# Mutating a minibinder against a diatom COQ10 START domain

The target was the coenzyme Q-binding protein COQ10 START domain-containing protein from Bacillariophyta.

Target sequence: MSRHNISHRTVINAPVDRVWSEIIDLPAWKEWNRWTTLEVVEEQDVAKKPSTGAKGKLRASYKGDGKWETFDFTFGTVNNEDRVLTWTGKVGGGLLFSGVHTMRLEQVGAIDELDAMSSSSRTILIHEERFGGLLPRLGLGLPYKQLKRNYLQMNQSLKKYVEDSIVSCAVDAQR

Starting binder: SPSEEDKEELKDILKERFGLTDEEVAAVLSASDDDDDDDDDDEEEDKAASAFPMIVRKVNASKAASQ

Computed backbone of the complex, before any changes:
């Protein structure tokens, strides 16, 4: 059991499928995410969407300052119906370190029942990581407090990115 | 303290399985201390945050040699 596990819930004032479309658009992450990018290269092309079991390179900037460190990762669950995305990083086969990262979306159903097409729809982003291995158990290897702050900032940045785009559409539609 | 056994196990694994030197092991054990000396300035890169890339490099080098 690691005491450094991270869990954040963030309300995004947008339809769940709009938020999901941004999460699974891997090349677009750089537009809102200053801390992490995920890249999968399959044969000769960069993958645009996650797929279960795909392996790739995770790039992390702990200060969000353009200084990147690169690590191997593997996508786990990629479920478009349930809007669950997970990916895993391991060091020493998990003996030294493992991290299972999750982004999961929930639609606020009571708000959506009357206005399925409404821009007032709301999404709950659940953003978590569970750590394992000797390094996290001892509080070593990673800046866990900084990561906790970074993941909240990631959520806020995605929230702003998506919500700003919806406001722009609403303004245009009123013409 | 209960973590002393885990710390000794970590030292042994790093040295015996992954070939880290005593100096590199000491760097791992001093990284991410709770003292949180955050030098937000133009100082050199945060040493606590940099231990993980060194660990990954050493583990990957050992993995490649065993393939």
């Amino acid at each position: 059991m690691s005491r450094h596990n991270i869990s954040h819930r963030t309300v995004i004032n947008a339809p769940v499928d709009r938020v999901w479309s941004e999460i699974i658009d891997l090349p677009a992450w750089k537009e809102w995410n200053r801390w992490t990018t995920l890249e999968v290269v399959e044969e000769q092309d960069v993958a645009k969407k996650p797929s279960t079991g795909a392996k790739g390179k995770l790039r992390a900037s702990y200060k969000g300052d353009g200084k990147w460190e690169t690590f191997d990762f593997t996508f786990g669950t990629v479920n478009n119906e349930d809007r669950v995305l997970t990916w895993t990083g391991k060091v020493g086969g998990g003996l030294l370190f493992s991290g299972v990262h999750t982004m999961r979306l929930e639609q606020v159903g009571a708000i959506d029942e009357l206005d399925a097409m409404s821009s007032s729809s709301r999404t709950i982003l659940i953003h978590e990581e569970r750590f394992g291995g000797l390094l996290p158990r001892l509080g070593l290897g990673l800046p866990y407090k900084q990561l906790k702050r970074n993941y909240l900032q990631m959520n806020q940045s995605l929230k702003k990115y998506v919500e700003d785009s919806i406001v722009s559409c609403a303004v245009d539609a009123q013409r | 303290s209960p973590s002393e056994e885990d710390k000794e196990e970590l030292k042994d694994i790093l040295k015996e399985r992954f070939g880290l030197t005593d100096e590199e092991v000491a760097a791992v054990l001093s990284a991410s201390d709770d003292d949180d000396d955050d030098d937000d300035d133009d100082e050199e890169e945060d040493k606590a945050a940099s231990a993980f890339p060194m660990i990954v490099r050493k583990v990957n080098a050992s993995k490649a040699a065993s393939q």

Every structure and every effect on binding described here was computed, and none was measured.

Mutant 1. The binder's Leu10 to Lys was paired with Asp34 to Arg. Leu10, in the first helix, lay against the target's Leu134, Leu135 and Leu138, while Asp34, in a loop, only grazed the target's Lys145. The pair was predicted to be severely damaging, and no reliable bound arrangement emerged. Placing a charge among three leucines was probably costly, though an arginine near Lys145 may also have been repelled.

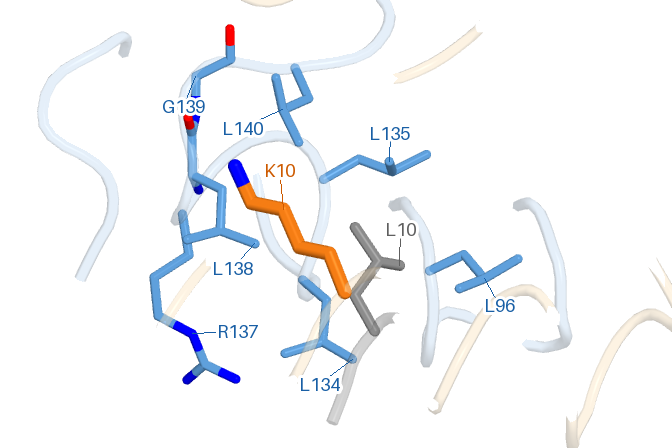
Leu10 to Lys near the target's Leu134, Leu135 and Leu138, laid onto the parent's pose, with the old side chain gray, the new one orange and target residues blue. Only one of the repeated predictions is pictured each time, with dashes for its possible hydrogen bonds; only those that persist from model to model count as bonds in the text.

Mutant 2. Next came Glu9 to Asn and Val56 to Ile. Glu9 rested on the target's Leu134, and Val56, in the third helix, on its Phe71 and Val91. The modelled interaction got weaker. Asn9 had no consistent partner, while Ile56 kept both of valine's. Some contacts appeared elsewhere, but the binder's Phe52 lost its backbone hydrogen bond to the target's Gly141, perhaps because the bulkier isoleucine nudged the helix.

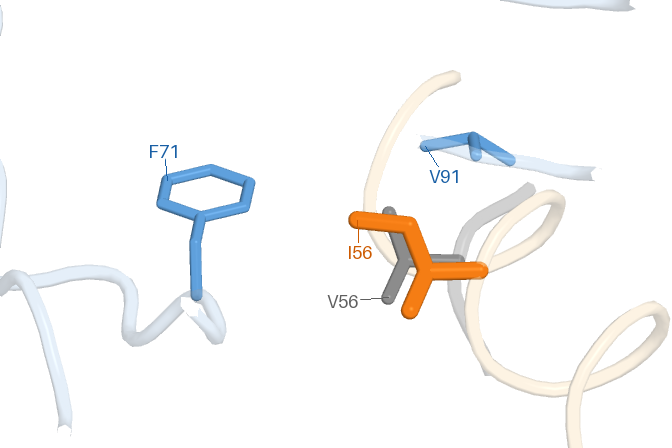
Val56 to Ile beside the target's Phe71 and Val91.

Mutant 3. This mutant combined Asp6 to Trp with Val59 to Phe. Asp6 touched the target's Leu134 and Leu138 and formed a salt bridge with Arg137, and Val59 sat against the target's Val91. It came out far behind in the prediction, with no dependable placement on the target. Tryptophan cannot make that salt bridge, and either large ring may have crowded its site.

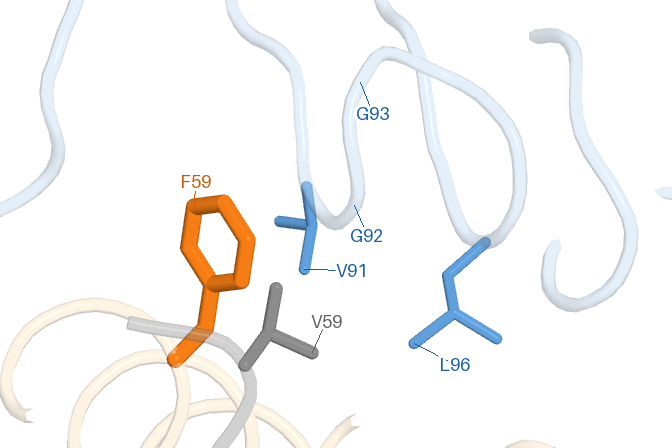
Val59 to Phe near the target's Val91, Gly92, Gly93 and Leu96.

Mutant 4. Both mutations fell in the first helix: Leu14 to Phe and Arg17 to Ile. Leu14 leaned on the target's Leu96, and Arg17 brushed its Leu95. By the model, the mutant was much less likely to bind, and its position was uncertain. Added hydrophobicity did not help here, possibly because a rigid ring fitted the space less well than leucine.

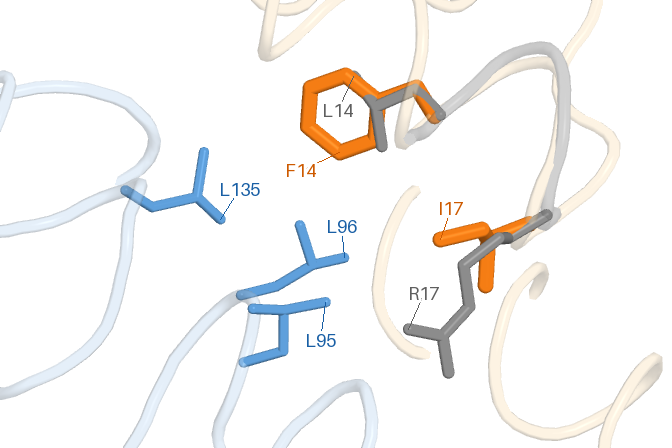
Leu14 to Phe and Arg17 to Ile with the target's Leu95, Leu96 and Leu135.

Mutant 5. The third helix received Asp46 to Trp and Phe52 to His. Asp46 had no regular partner, whereas Phe52 nestled among the target's Phe71, Val91, Phe97, Gly141 and Leu142. The combination was predicted to be strongly deleterious and gave no trustworthy complex. The polar histidine ring was plausibly a poor match for such oily surroundings, although the tryptophan could have contributed.

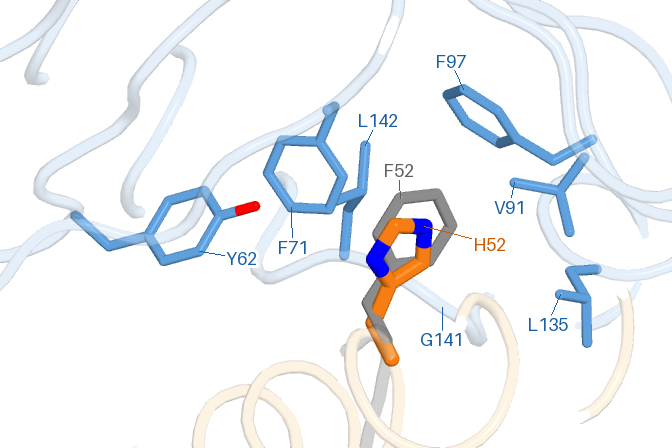
Phe52 to His among the target's Phe71, Val91, Phe97 and Leu142.

Mutant 6. Val28 to Ile was tested with Val56 to Thr. Val28, in the second helix, lightly touched the target's Leu135 and Leu140, and Val56 met Phe71 and Val91. The mutant fell behind in the prediction. Ile28 only skimmed Leu140, Thr56 made little contact with either partner, and the backbone bond from Phe52 to Gly141 disappeared. Threonine replaces one of valine's methyl groups with a hydroxyl, which probably suited this nonpolar patch poorly.

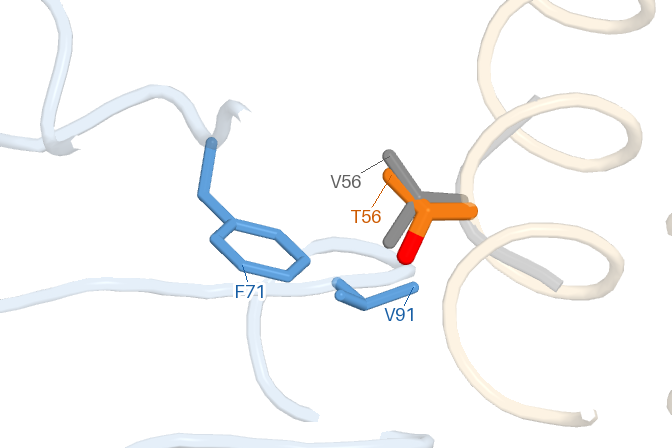
Val56 to Thr beside the target's Phe71 and Val91.

Mutant 7. The mutations were Glu9 to Leu, at the contact with the target's Leu134, and Leu29 to Ser, at a faint contact with its Leu140. Together they were predicted to be damaging. Leu9 still reached Leu134, Ser29 lost touch with the target, and new salt bridges formed elsewhere. The contacts offered no clear explanation for the decline.

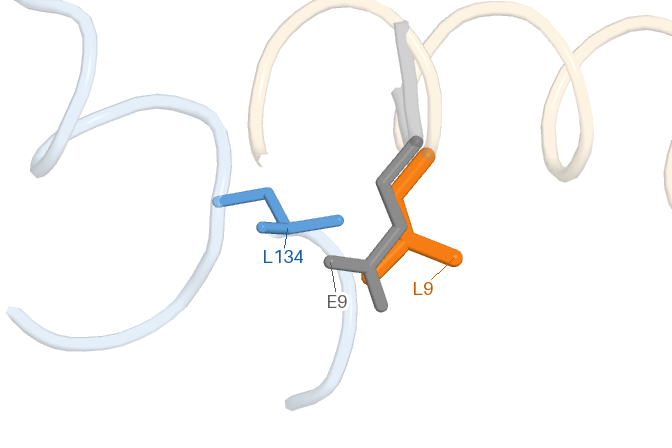
Glu9 to Leu next to the target's Leu134.

Mutant 8. Phe18 to Tyr was joined by Ala31 to Gly. Phe18, in the first helix, rested on the target's Leu96, and Ala31, in the second, grazed its Leu140. The modelled interaction got stronger, and this became the parent sequence. Tyr18 kept the Leu96 contact, and Gly31 brushed Gly139 and Leu140. The binder's Asp42 and Asp46 formed salt bridges with the target's Arg149 and Lys63, respectively, but both bridges had also appeared in mutant 7, so the source of the gain was unclear.

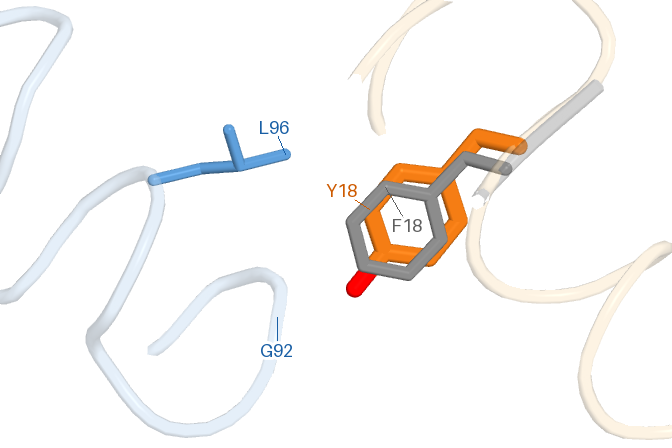
Phe18 to Tyr with the target's Gly92 and Leu96.

Mutant 9. The new parent received Asp6 to Glu and Leu29 to Pro. Asp6 paired with the target's Arg137 and touched Leu134 and Leu138, while Leu29 just reached Leu140. This mutant was less likely to bind, by the model. Glu6 retained the salt bridge and Leu138 but lost Leu134, and Pro29 still skimmed Leu140. The longer acid may have fitted less snugly, or proline may have strained the second helix.

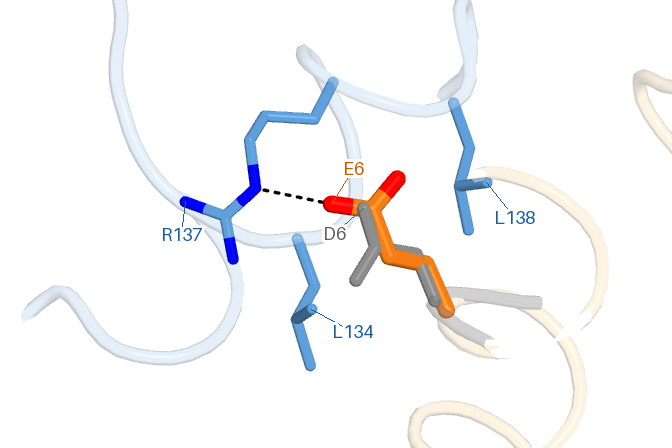
Asp6 to Glu with the target's Leu134, Arg137 and Leu138.

Mutant 10. Lys47 to Arg and Ala49 to His both lay in the third helix. Lys47 made no lasting contact, and Ala49 touched the target's Pro143. The pair was predicted to be beneficial and was carried forward. Arg47 remained unengaged, but His49 reached the target's Tyr62, Gly141, Leu142 and Pro143 and hydrogen-bonded to Glu69. The binder's Glu45 also gained a bond to the backbone of the target's Tyr144. Histidine was the likelier contributor, since its ring could both fill space and satisfy a polar neighbor, though it was not tested alone.

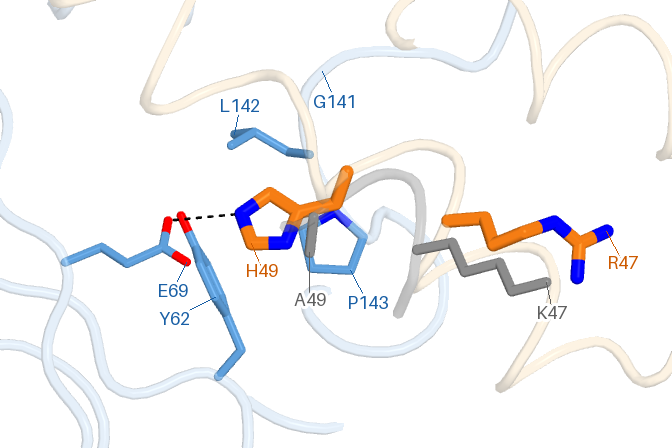
Ala49 to His and Lys47 to Arg with the target's Tyr62, Glu69, Gly141, Leu142 and Pro143.

Mutant 11. Ser3 to Thr accompanied Val28 to Glu. Both original residues made only slight contact, Ser3 with the target's Leu138 and Val28 with Leu135 and Leu140. The modelled interaction became much weaker. Thr3 still grazed Leu138, while Glu28 kept only Leu140. Elsewhere, the binder's Leu14 left the target's Leu96, and Glu45 left Tyr144. A charge beside the target's leucines may have unsettled the wider interface.

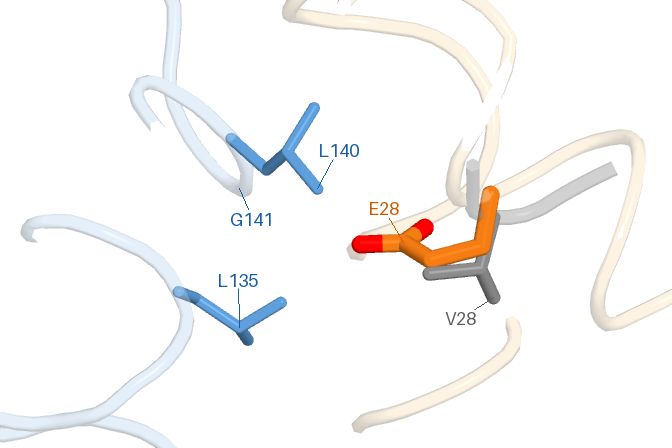
Val28 to Glu near the target's Leu135, Leu140 and Gly141.

Mutant 12. Ile13 to Met was combined with Leu14 to Phe, where the original side chains met the target's Leu95 and Leu96, respectively. The mutant came out far behind in the prediction. Met13 touched both leucines and Phe14 kept Leu96, while the binder's His49 slipped off Gly141. These small shifts did not account for so large a drop. Phe14 was shared with mutant 4, which suggested that the ring was a poor fit.

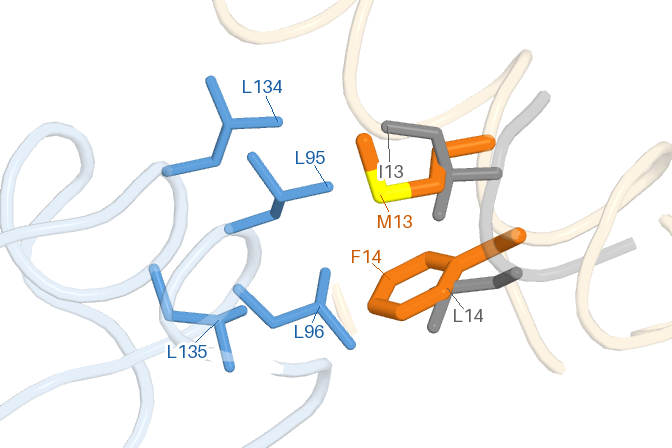
Ile13 to Met and Leu14 to Phe with the target's Leu95, Leu96, Leu134 and Leu135.

Mutant 13. Here the mutations were Asp46 to Arg and His49 to Met. Asp46 formed a salt bridge with the target's Lys63, and His49 bonded to Glu69 while touching Tyr62, Gly141, Leu142 and Pro143. The change was predicted to be deleterious. Arg46 found no stable partner, and Met49 kept only Tyr62 and Pro143. The links from Asp42 to Arg149 and from Glu45 to Tyr144 also vanished. Losing this set of polar interactions was the probable cause.

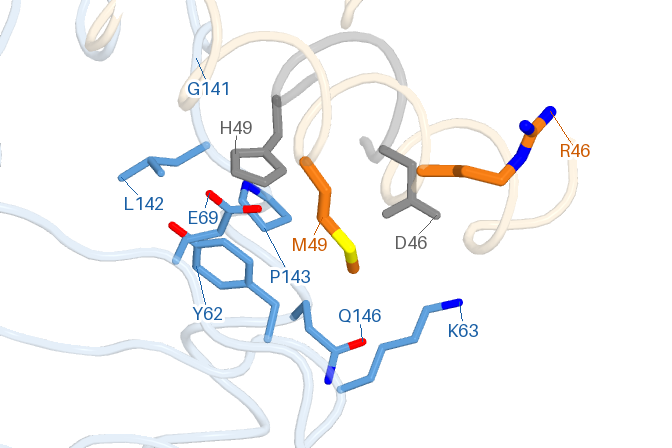
His49 to Met and Asp46 to Arg near the target's Tyr62, Lys63, Glu69 and Pro143.

Mutant 14. Glu9 to Ile went in with Phe52 to Leu. Glu9 lay on the target's Leu134, and Phe52 contacted Phe71, Val91, Phe97, Leu135, Gly141 and Leu142. By the model, binding became less likely. Ile9 hardly reached Leu134. Leu52 lost Leu135 but kept the other partners and made a backbone bond to Gly141, while the binder's Asp42 and Glu45 lost contacts. The smaller side chain may have filled the hydrophobic site less completely.

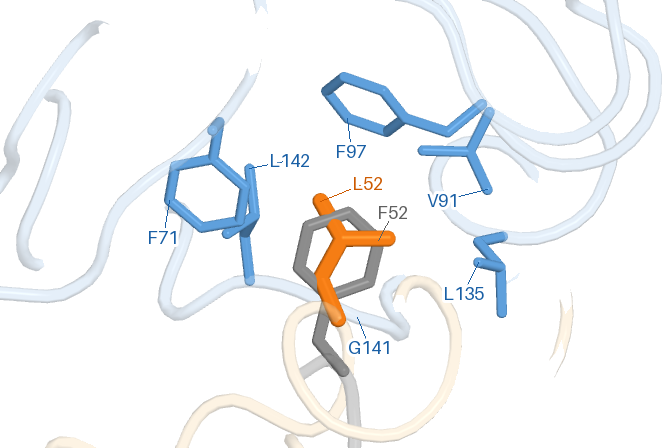
Phe52 to Leu among the target's Phe71, Val91, Phe97, Leu135 and Leu142.

Mutant 15. The loop after the second helix received Ser32 to Val and Asp33 to Pro. Ser32 touched the target's Leu140, and Asp33 had no consistent partner. The mutations were predicted to be advantageous, giving a new parent sequence. Val32 stayed on Leu140 and Pro33 settled against the target's Gly139, although Glu45 no longer leaned on Tyr144. Valine probably complemented the leucine better than serine did, and proline may have stiffened the loop.

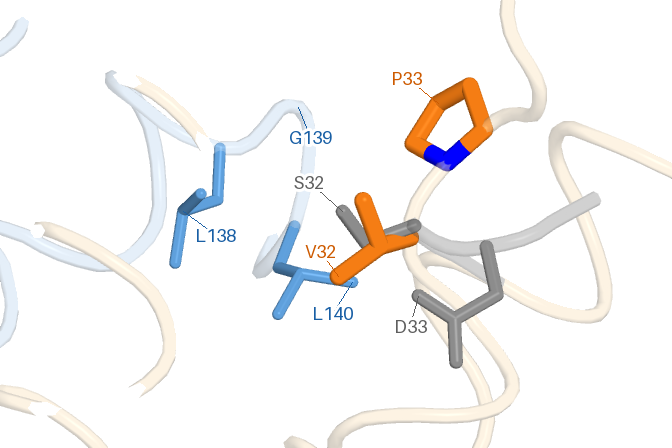
Ser32 to Val and Asp33 to Pro beside the target's Leu138, Gly139 and Leu140.

Mutant 16. Asp39 to Glu was paired with Glu45 to Lys. Asp39, in the loop, formed a salt bridge with the target's Lys145. Glu45, in the third helix, touched Pro143 and Lys145 and hydrogen-bonded to the backbone of Tyr144, Lys145 and Gln146. The prediction put this mutant far behind. Neither new residue held on to the target, and the binder's Ala48 lost its contacts with Leu140 and Gly141. Lysine cannot accept hydrogen bonds from backbone amides as glutamate can, and it may also have been repelled by Lys145.

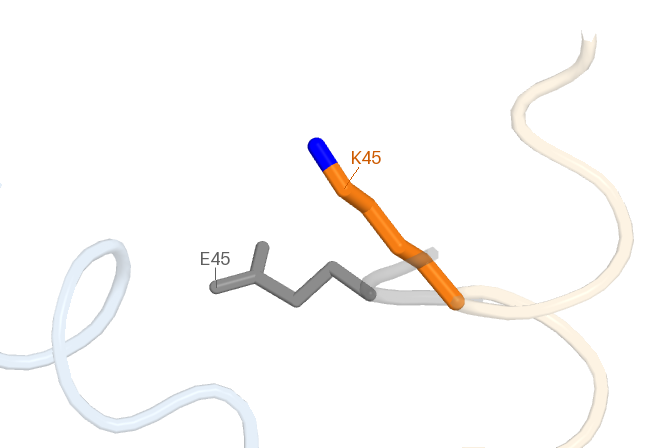
Glu45 to Lys, with the parent binder laid onto the mutant's pose and no target residues drawn.

The best design was mutant 15, which carried Phe18 to Tyr, Ala31 to Gly, Ser32 to Val, Asp33 to Pro, Lys47 to Arg and Ala49 to His. It came out far ahead of the starting binder in the prediction, with a confidently modelled interface.

Final binder: SPSEEDKEELKDILKERYGLTDEEVAAVLSGVPDDDDDDDDDEEEDRAHSAFPMIVRKVNASKAASQ

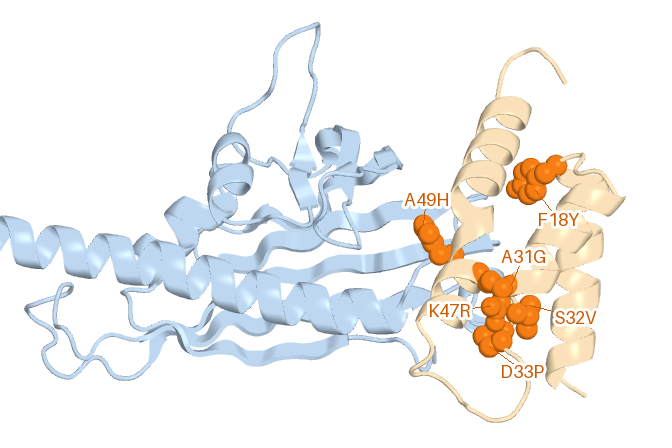
The final complex, with the target pale blue, the binder pale orange and the side chains that differ from the start shown as orange spheres.

For this target, the predictions favored two closely fitted hydrophobic surfaces. On the binder's first helix, Leu10 met the target's Leu135 and Leu138, while Ile13, Leu14 and Tyr18 covered Leu95 and Leu96. On the third, the aromatic Phe52 sat among the target's Phe71, Val91, Phe97 and Leu142, supported by the aliphatic Ile55, Val56 and Val59. Between them, the nonpolar Val32 and Pro33 lay along the target's Leu140 and Gly139.

Around these surfaces, the predictions favored specific polar partners: Asp6 for the target's Arg137, Asp39 for Lys145, Asp46 for Lys63, Glu45 for the backbone from Tyr144 to Gln146, and the ring of His49 for Glu69. Glu9 and Leu29 also seemed worth keeping, since every mutant that replaced either fell behind.

The predictions disfavored charges at binder positions 10 and 28, polar side chains at 52 and 56, large rings at 6, 14 and 59, and positive charges at 45 and 46. Because every mutant carried two mutations, these preferences for individual positions remain inferences.